# Nanobody variants against a RelE/ParE toxin

The target is a type II toxin-antitoxin system RelE/ParE family toxin from Micrococcaceae.

Target sequence: MTSLRVVTTKQADADINAATDHYVAQGNTKAALGFVDTLEEAKTLLSKHPHLGSLRFAIELNIAEIRAFTLQRFPYIIFYSLFADTIRIHRVLHTARDIPPRFLEN

Starting nanobody, numbered sequentially: EVQLVESGGGLVQPGGSLRLSCAASGFLILVSSMSWVRQAPGKGLEWIGRITTKGDTDYNPSLESLVTISRDNSKNTLYLQMNSLRAEDTATYYCARSYLLASRYYSPDSMDVWGQGTTVTVSS

All structures and binding effects here are computed rather than measured, and may be mistaken.

## Trial 1

Binder L30 rests against target L33, and binder D112 hydrogen-bonds to target N17. With L to F at position 30 and D to T at position 112, would the binder hold on more firmly?

No, it is predicted to hold less firmly, so the starting design remains our baseline. No reliable pose emerges, which leaves the cause open, though threonine may be unable to reproduce the aspartate's hydrogen bond.

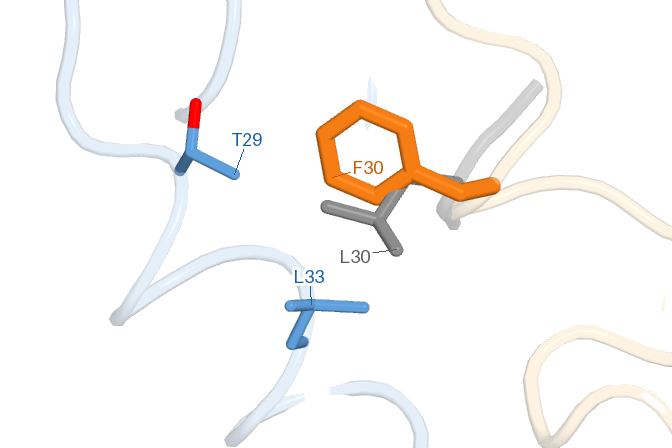
L to F at position 30 near target T29 and L33, with the old side chain gray, the new one orange and target residues blue. Here and below, any dashes link polar atoms that lie close in one sampled model; only those that persist from model to model count as bonds in the text.

## Trial 2

Binder T53, in CDR2, touches target V36. Binder L101, in CDR3, lies against target T8, I16, L39 and K43, with a backbone hydrogen bond to K43. How do T to H at position 53 and L to Y at position 101 affect recognition?

Predicted recognition improves greatly, and this becomes the baseline. Both new side chains hydrogen-bond to target E40, and binder K54 gains a salt bridge to it. The tyrosine still meets target I16, L39 and K43. Surrounding the glutamate with polar partners probably helps, but neither edit can be credited alone.

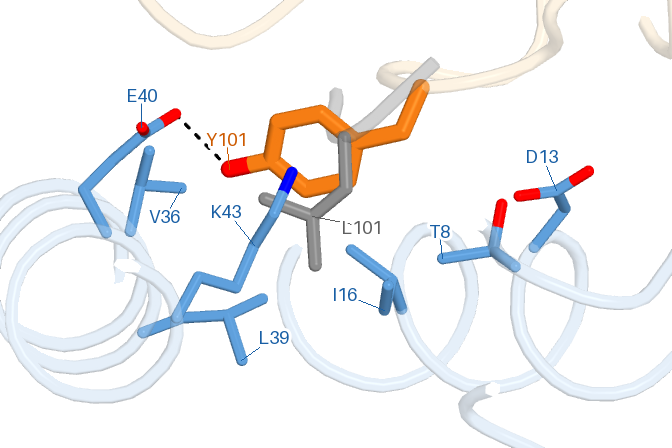
L to Y at position 101, with target I16, L39, E40 and K43.

## Trial 3

Binder L28 touches target V24 and T29, binder L100 grazes target I16, N17 and V36, and binder Y101 bonds to target E40. Should we expect higher affinity from L to Q at position 28, L to Y at position 100 and Y to S at position 101?

No, a large decrease is expected. The binder cannot be placed confidently, but serine is probably too small to replace the ring.

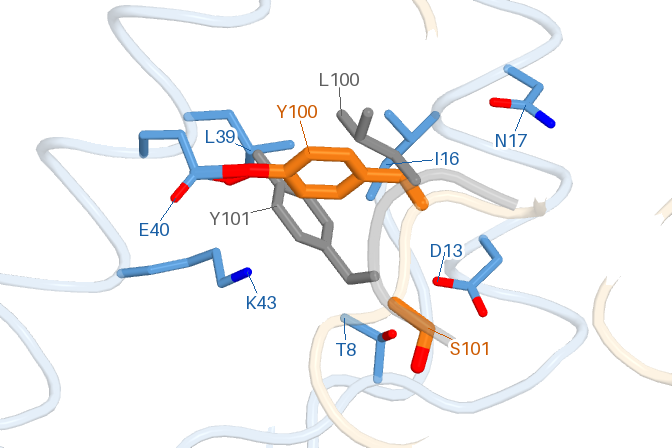
L to Y at position 100 and Y to S at position 101, with target I16, N17 and E40.

## Trial 4

Binder L30 meets target L33, while binder Y101 lies across target I16, L39, E40 and K43. Which way, if any, do L to A at position 30 and Y to Q at position 101 move binding?

Predicted binding moves sharply downward. Alanine scarcely reaches target L33. Glutamine hydrogen-bonds to target E40 and K43, yet binder H53 and K54 lose their bonds to that glutamate. The glutamine's bonds apparently cannot repay these losses.

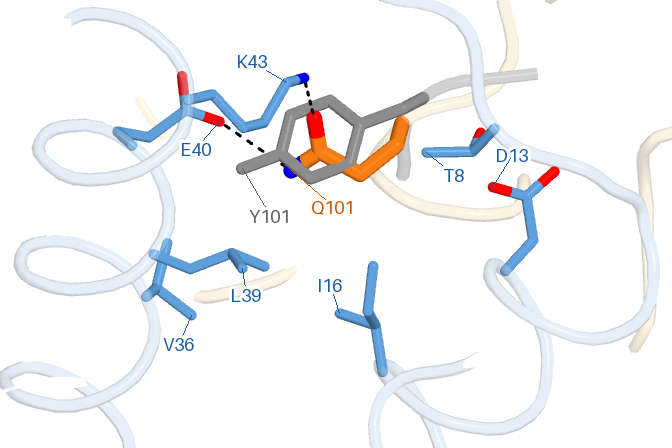
Y to Q at position 101, with target T8, I16, E40 and K43.

## Trial 5

Binder L30 and V31 share target L33, and the valine also touches target V36. Would L to V at position 30, V to Y at position 31 and L to N at position 100 give a firmer hold?

No, the modelled hold is far weaker, with no dependable pose. Tyrosine may crowd this nonpolar patch, although any of the edits could contribute.

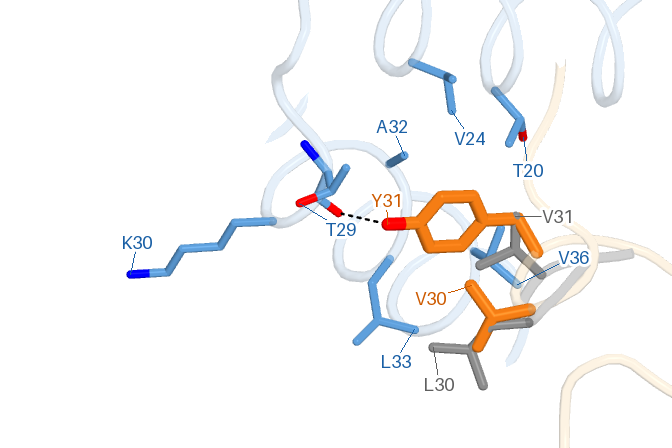
V to Y at position 31 and L to V at position 30, with target A32, L33 and V36.

## Trial 6

Binder L30 touches target L33, binder S33 has no steady partner, and binder H53 bonds to target E40. What happens to recognition with L to Q at position 30, S to L at position 33 and H to R at position 53?

Predicted recognition looks essentially the same, and the baseline stays. Glutamine still rests on target L33, while the new leucine finds no lasting contact. Arginine touches target V36 and forms salt bridges with target D37 and E40, so it plausibly takes over the histidine's role.

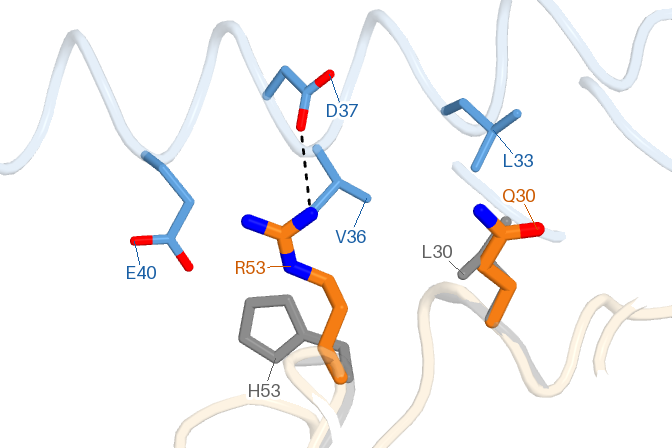
H to R at position 53 and L to Q at position 30, with target L33, V36, D37 and E40.

## Trial 7

Binder R97 touches target N17 and forms a salt bridge with target D21. Binder F27 skims target D21 and V24, and binder A102 skims target D13. Is affinity expected to rise with F to Y at position 27, R to L at position 97 and A to Y at position 102?

No, a steep fall is expected. There is no trustworthy pose to inspect, but leucine cannot form the salt bridge, making it a reasonable suspect.

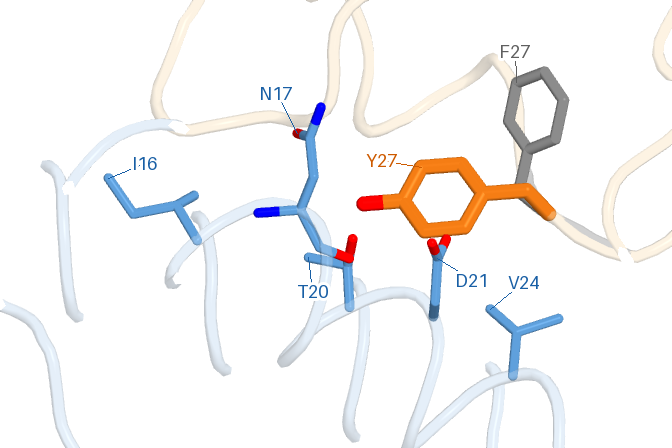
F to Y at position 27, laid onto the baseline's pose, with target T20, D21 and V24.

## Trial 8

Binder V31, in CDR1, sits against target helix residues L33 and V36. In what direction, if any, does V to L at position 31 move binding?

Downward, by prediction. Leucine keeps both contacts and adds target A32, so the contacts do not explain the loss. Perhaps this spot prefers a side chain that branches nearer the backbone.

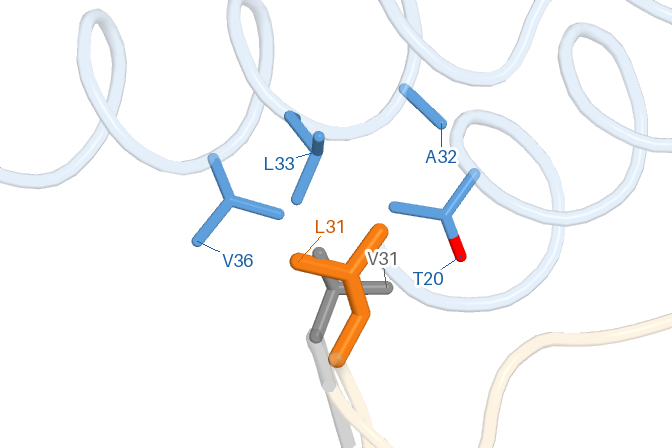
V to L at position 31, with target T20, A32, L33 and V36.

## Trial 9

Binder G26 brushes target D21 and V24, binder S98 brushes target N17, and binder L100 lightly meets target I16, N17 and V36. Would the grip tighten with G to V at position 26, S to T at position 98 and L to H at position 100?

No, it is predicted to loosen. Binder H100 and H53 settle against target V36, but the threonine has no steady contact, and binder Y99 loses target K10 and A14. The edits may shift CDR3 unfavorably.

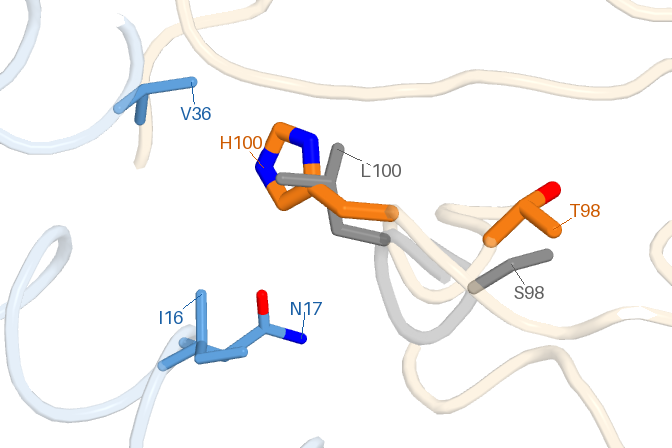
L to H at position 100 and S to T at position 98, with target I16, N17 and V36.

## Trial 10

Binder L28 lies on target V24 and T29, and binder Y101 bonds to target E40. How does recognition respond to L to R at position 28 and Y to V at position 101?

Computed recognition suffers badly, and the pose is uncertain. Valine lacks tyrosine's reach and hydroxyl, which may account for part of the loss.

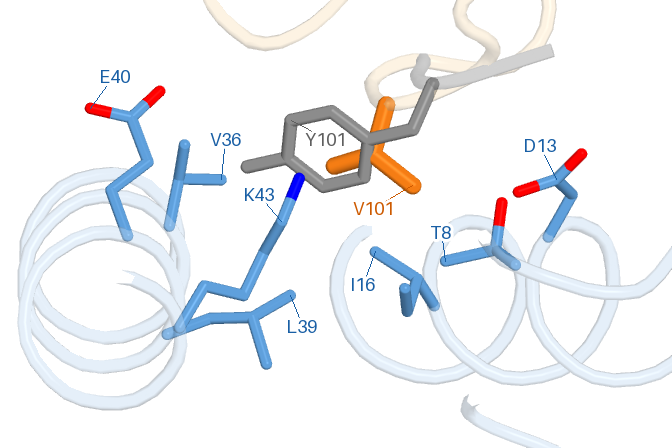
Y to V at position 101, with target I16, L39, E40 and K43.

## Trial 11

Binder F27 and L28 adjoin target V24, while binder Y101 reaches target E40 and K43. Do we expect greater affinity from F to I at position 27, L to F at position 28 and Y to R at position 101?

No, we expect much less. Arginine could in principle pair with the glutamate, but the nearby target lysine might repel it. Without a reliable pose, that remains conjecture.

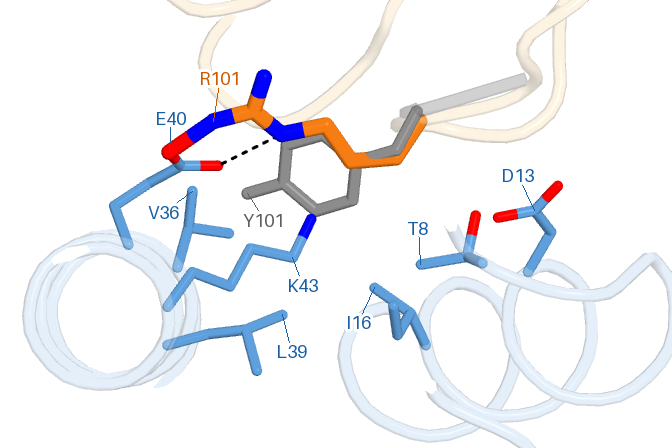
Y to R at position 101, with target I16, E40 and K43.

## Trial 12

Binder V31 covers target L33 and V36, and binder Y101 counts target I16 and L39 among its partners. Where do V to T at position 31 and Y to N at position 101 take binding?

Far downward in the prediction, with no settled pose. Both edits reduce nonpolar surface, which probably suits these hydrophobic partners poorly.

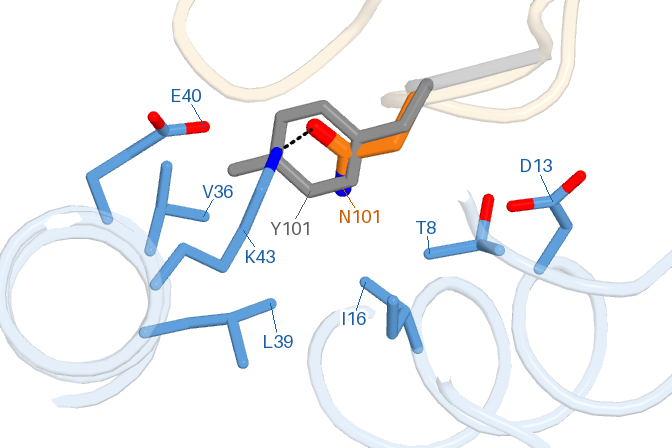
Y to N at position 101, with target I16, L39 and E40.

## Trial 13

Binder V31 touches target L33 and V36, binder S103 has no steady partner, and binder D109 grazes target K10. Would V to I at position 31, S to E at position 103 and D to S at position 109 make the hold firmer?

Yes, a firmer hold is predicted, and all three edits enter the baseline. Isoleucine adds target T20 and A32 while keeping valine's early branch. Glutamate reaches a target strand, forming a salt bridge with R5 and touching V7. The new serine still only grazes target K10. Either set of added contacts could explain the gain.

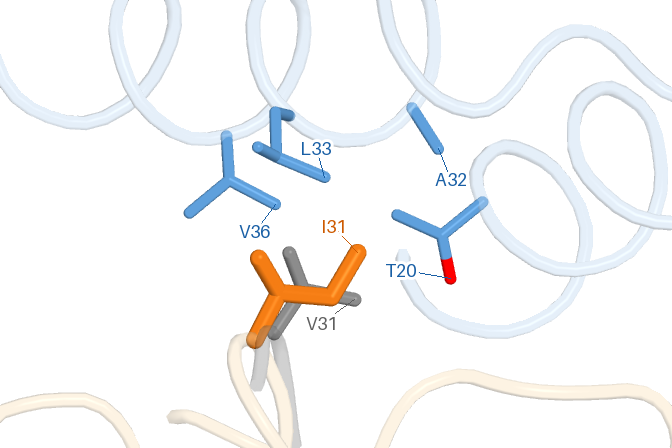
V to I at position 31, with target T20, A32, L33 and V36.

## Trial 14

Binder S98, in CDR3, makes only glancing contact with target N17. What does S to G at position 98 do to recognition?

Predicted recognition improves, and the glycine joins the baseline. Its backbone hydrogen-bonds to target N17. Binder Y99 trades target K10 for N17, and binder L100 closes onto target V36, though binder E103 loses target V7. Removing the side chain probably lets the loop sit closer to the helix.

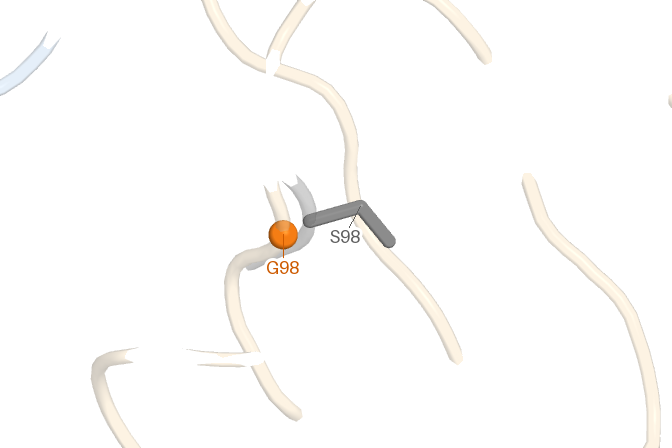
S to G at position 98, with no target residue close enough to be drawn.

## Trial 15

Binder I31 nestles among target T20, A32, L33 and V36, while binder G98 and D112 bond to target N17. Should affinity increase with I to Q at position 31, G to A at position 98 and D to S at position 112?

No, a large decrease is expected. No clear pose results, but polarity in the hydrophobic patch and disrupted bonds to target N17 are both plausible causes.

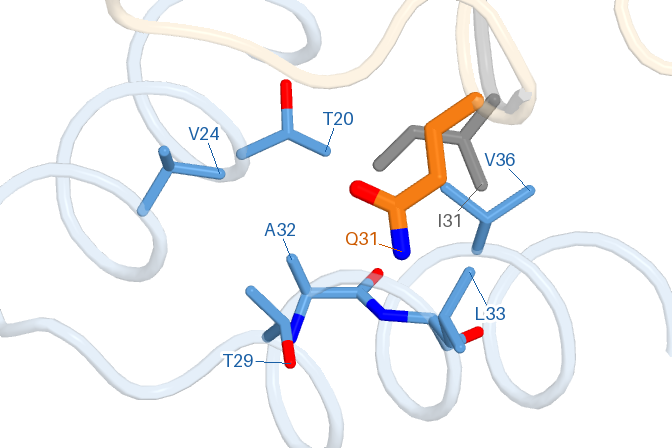
I to Q at position 31, laid onto the baseline's pose, with target T20, A32, L33 and V36.

## Trial 16

Binder F27 skims target D21 and V24, binder L28 touches target V24 and T29, and binder I31 meets target T20, A32, L33 and V36. Which way does binding go with F to I at position 27, L to W at position 28 and I to Y at position 31?

Modelled binding drops steeply. Tryptophan touches target T29 and L33, while tyrosine keeps only target L33 and V36. Binder L30, Y99 and L100 lose target L33, N17 and V36 respectively, suggesting that the large rings displace the binder.

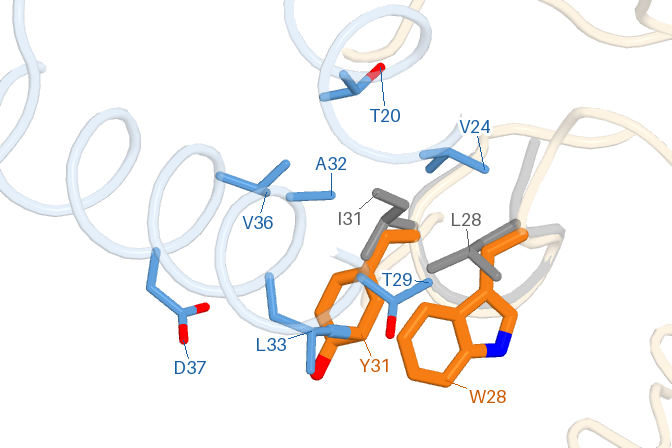
I to Y at position 31 and L to W at position 28, with target T29, L33 and V36.

## What this target wants

The design from trial 14 ranks highest, with predicted binding far better than the start's. It carries the edits of trials 2, 13 and 14.

Final sequence: EVQLVESGGGLVQPGGSLRLSCAASGFLILISSMSWVRQAPGKGLEWIGRITHKGDTDYNPSLESLVTISRDNSKNTLYLQMNSLRAEDTATYYCARGYLYAERYYSPSSMDVWGQGTTVTVSS

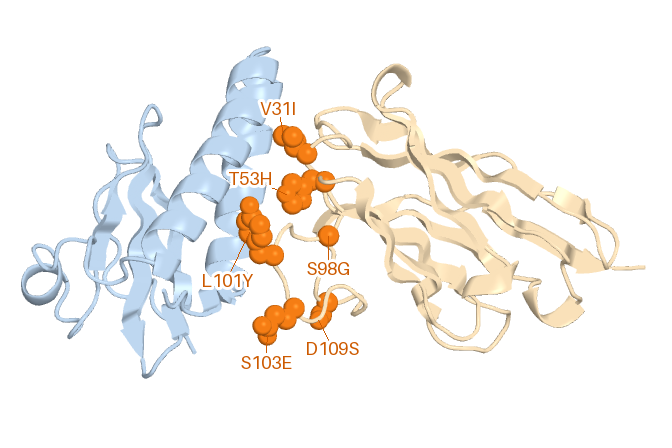
The final complex, with the target pale blue, the binder pale orange and side chains that differ from the start as orange spheres.

The predictions favor moderately sized nonpolar side chains on the helical surface around target V24, L33 and V36, supplied by binder L28, L30, I31 and L100. Shape appears to matter at position 31, where leucine does worse than valine. Position 30 accepts glutamine in one combination.

Around target E40, they favor binder Y101, which combines packing with a hydrogen bond, supported by binder K54 and histidine or arginine at position 53. Toward target N17 and D21, they favor binder R97, D112 and a glycine at position 98, the only gain traced to a single edit. Binder Y99 packs alongside, and binder E103 offers a complementary charge to target R5.

The predictions disfavor large rings at positions 28, 30 and 31, polar residues at position 31, and replacement of binder R97, Y101 or D112. These warnings come from combined edits, so each individual cost remains uncertain.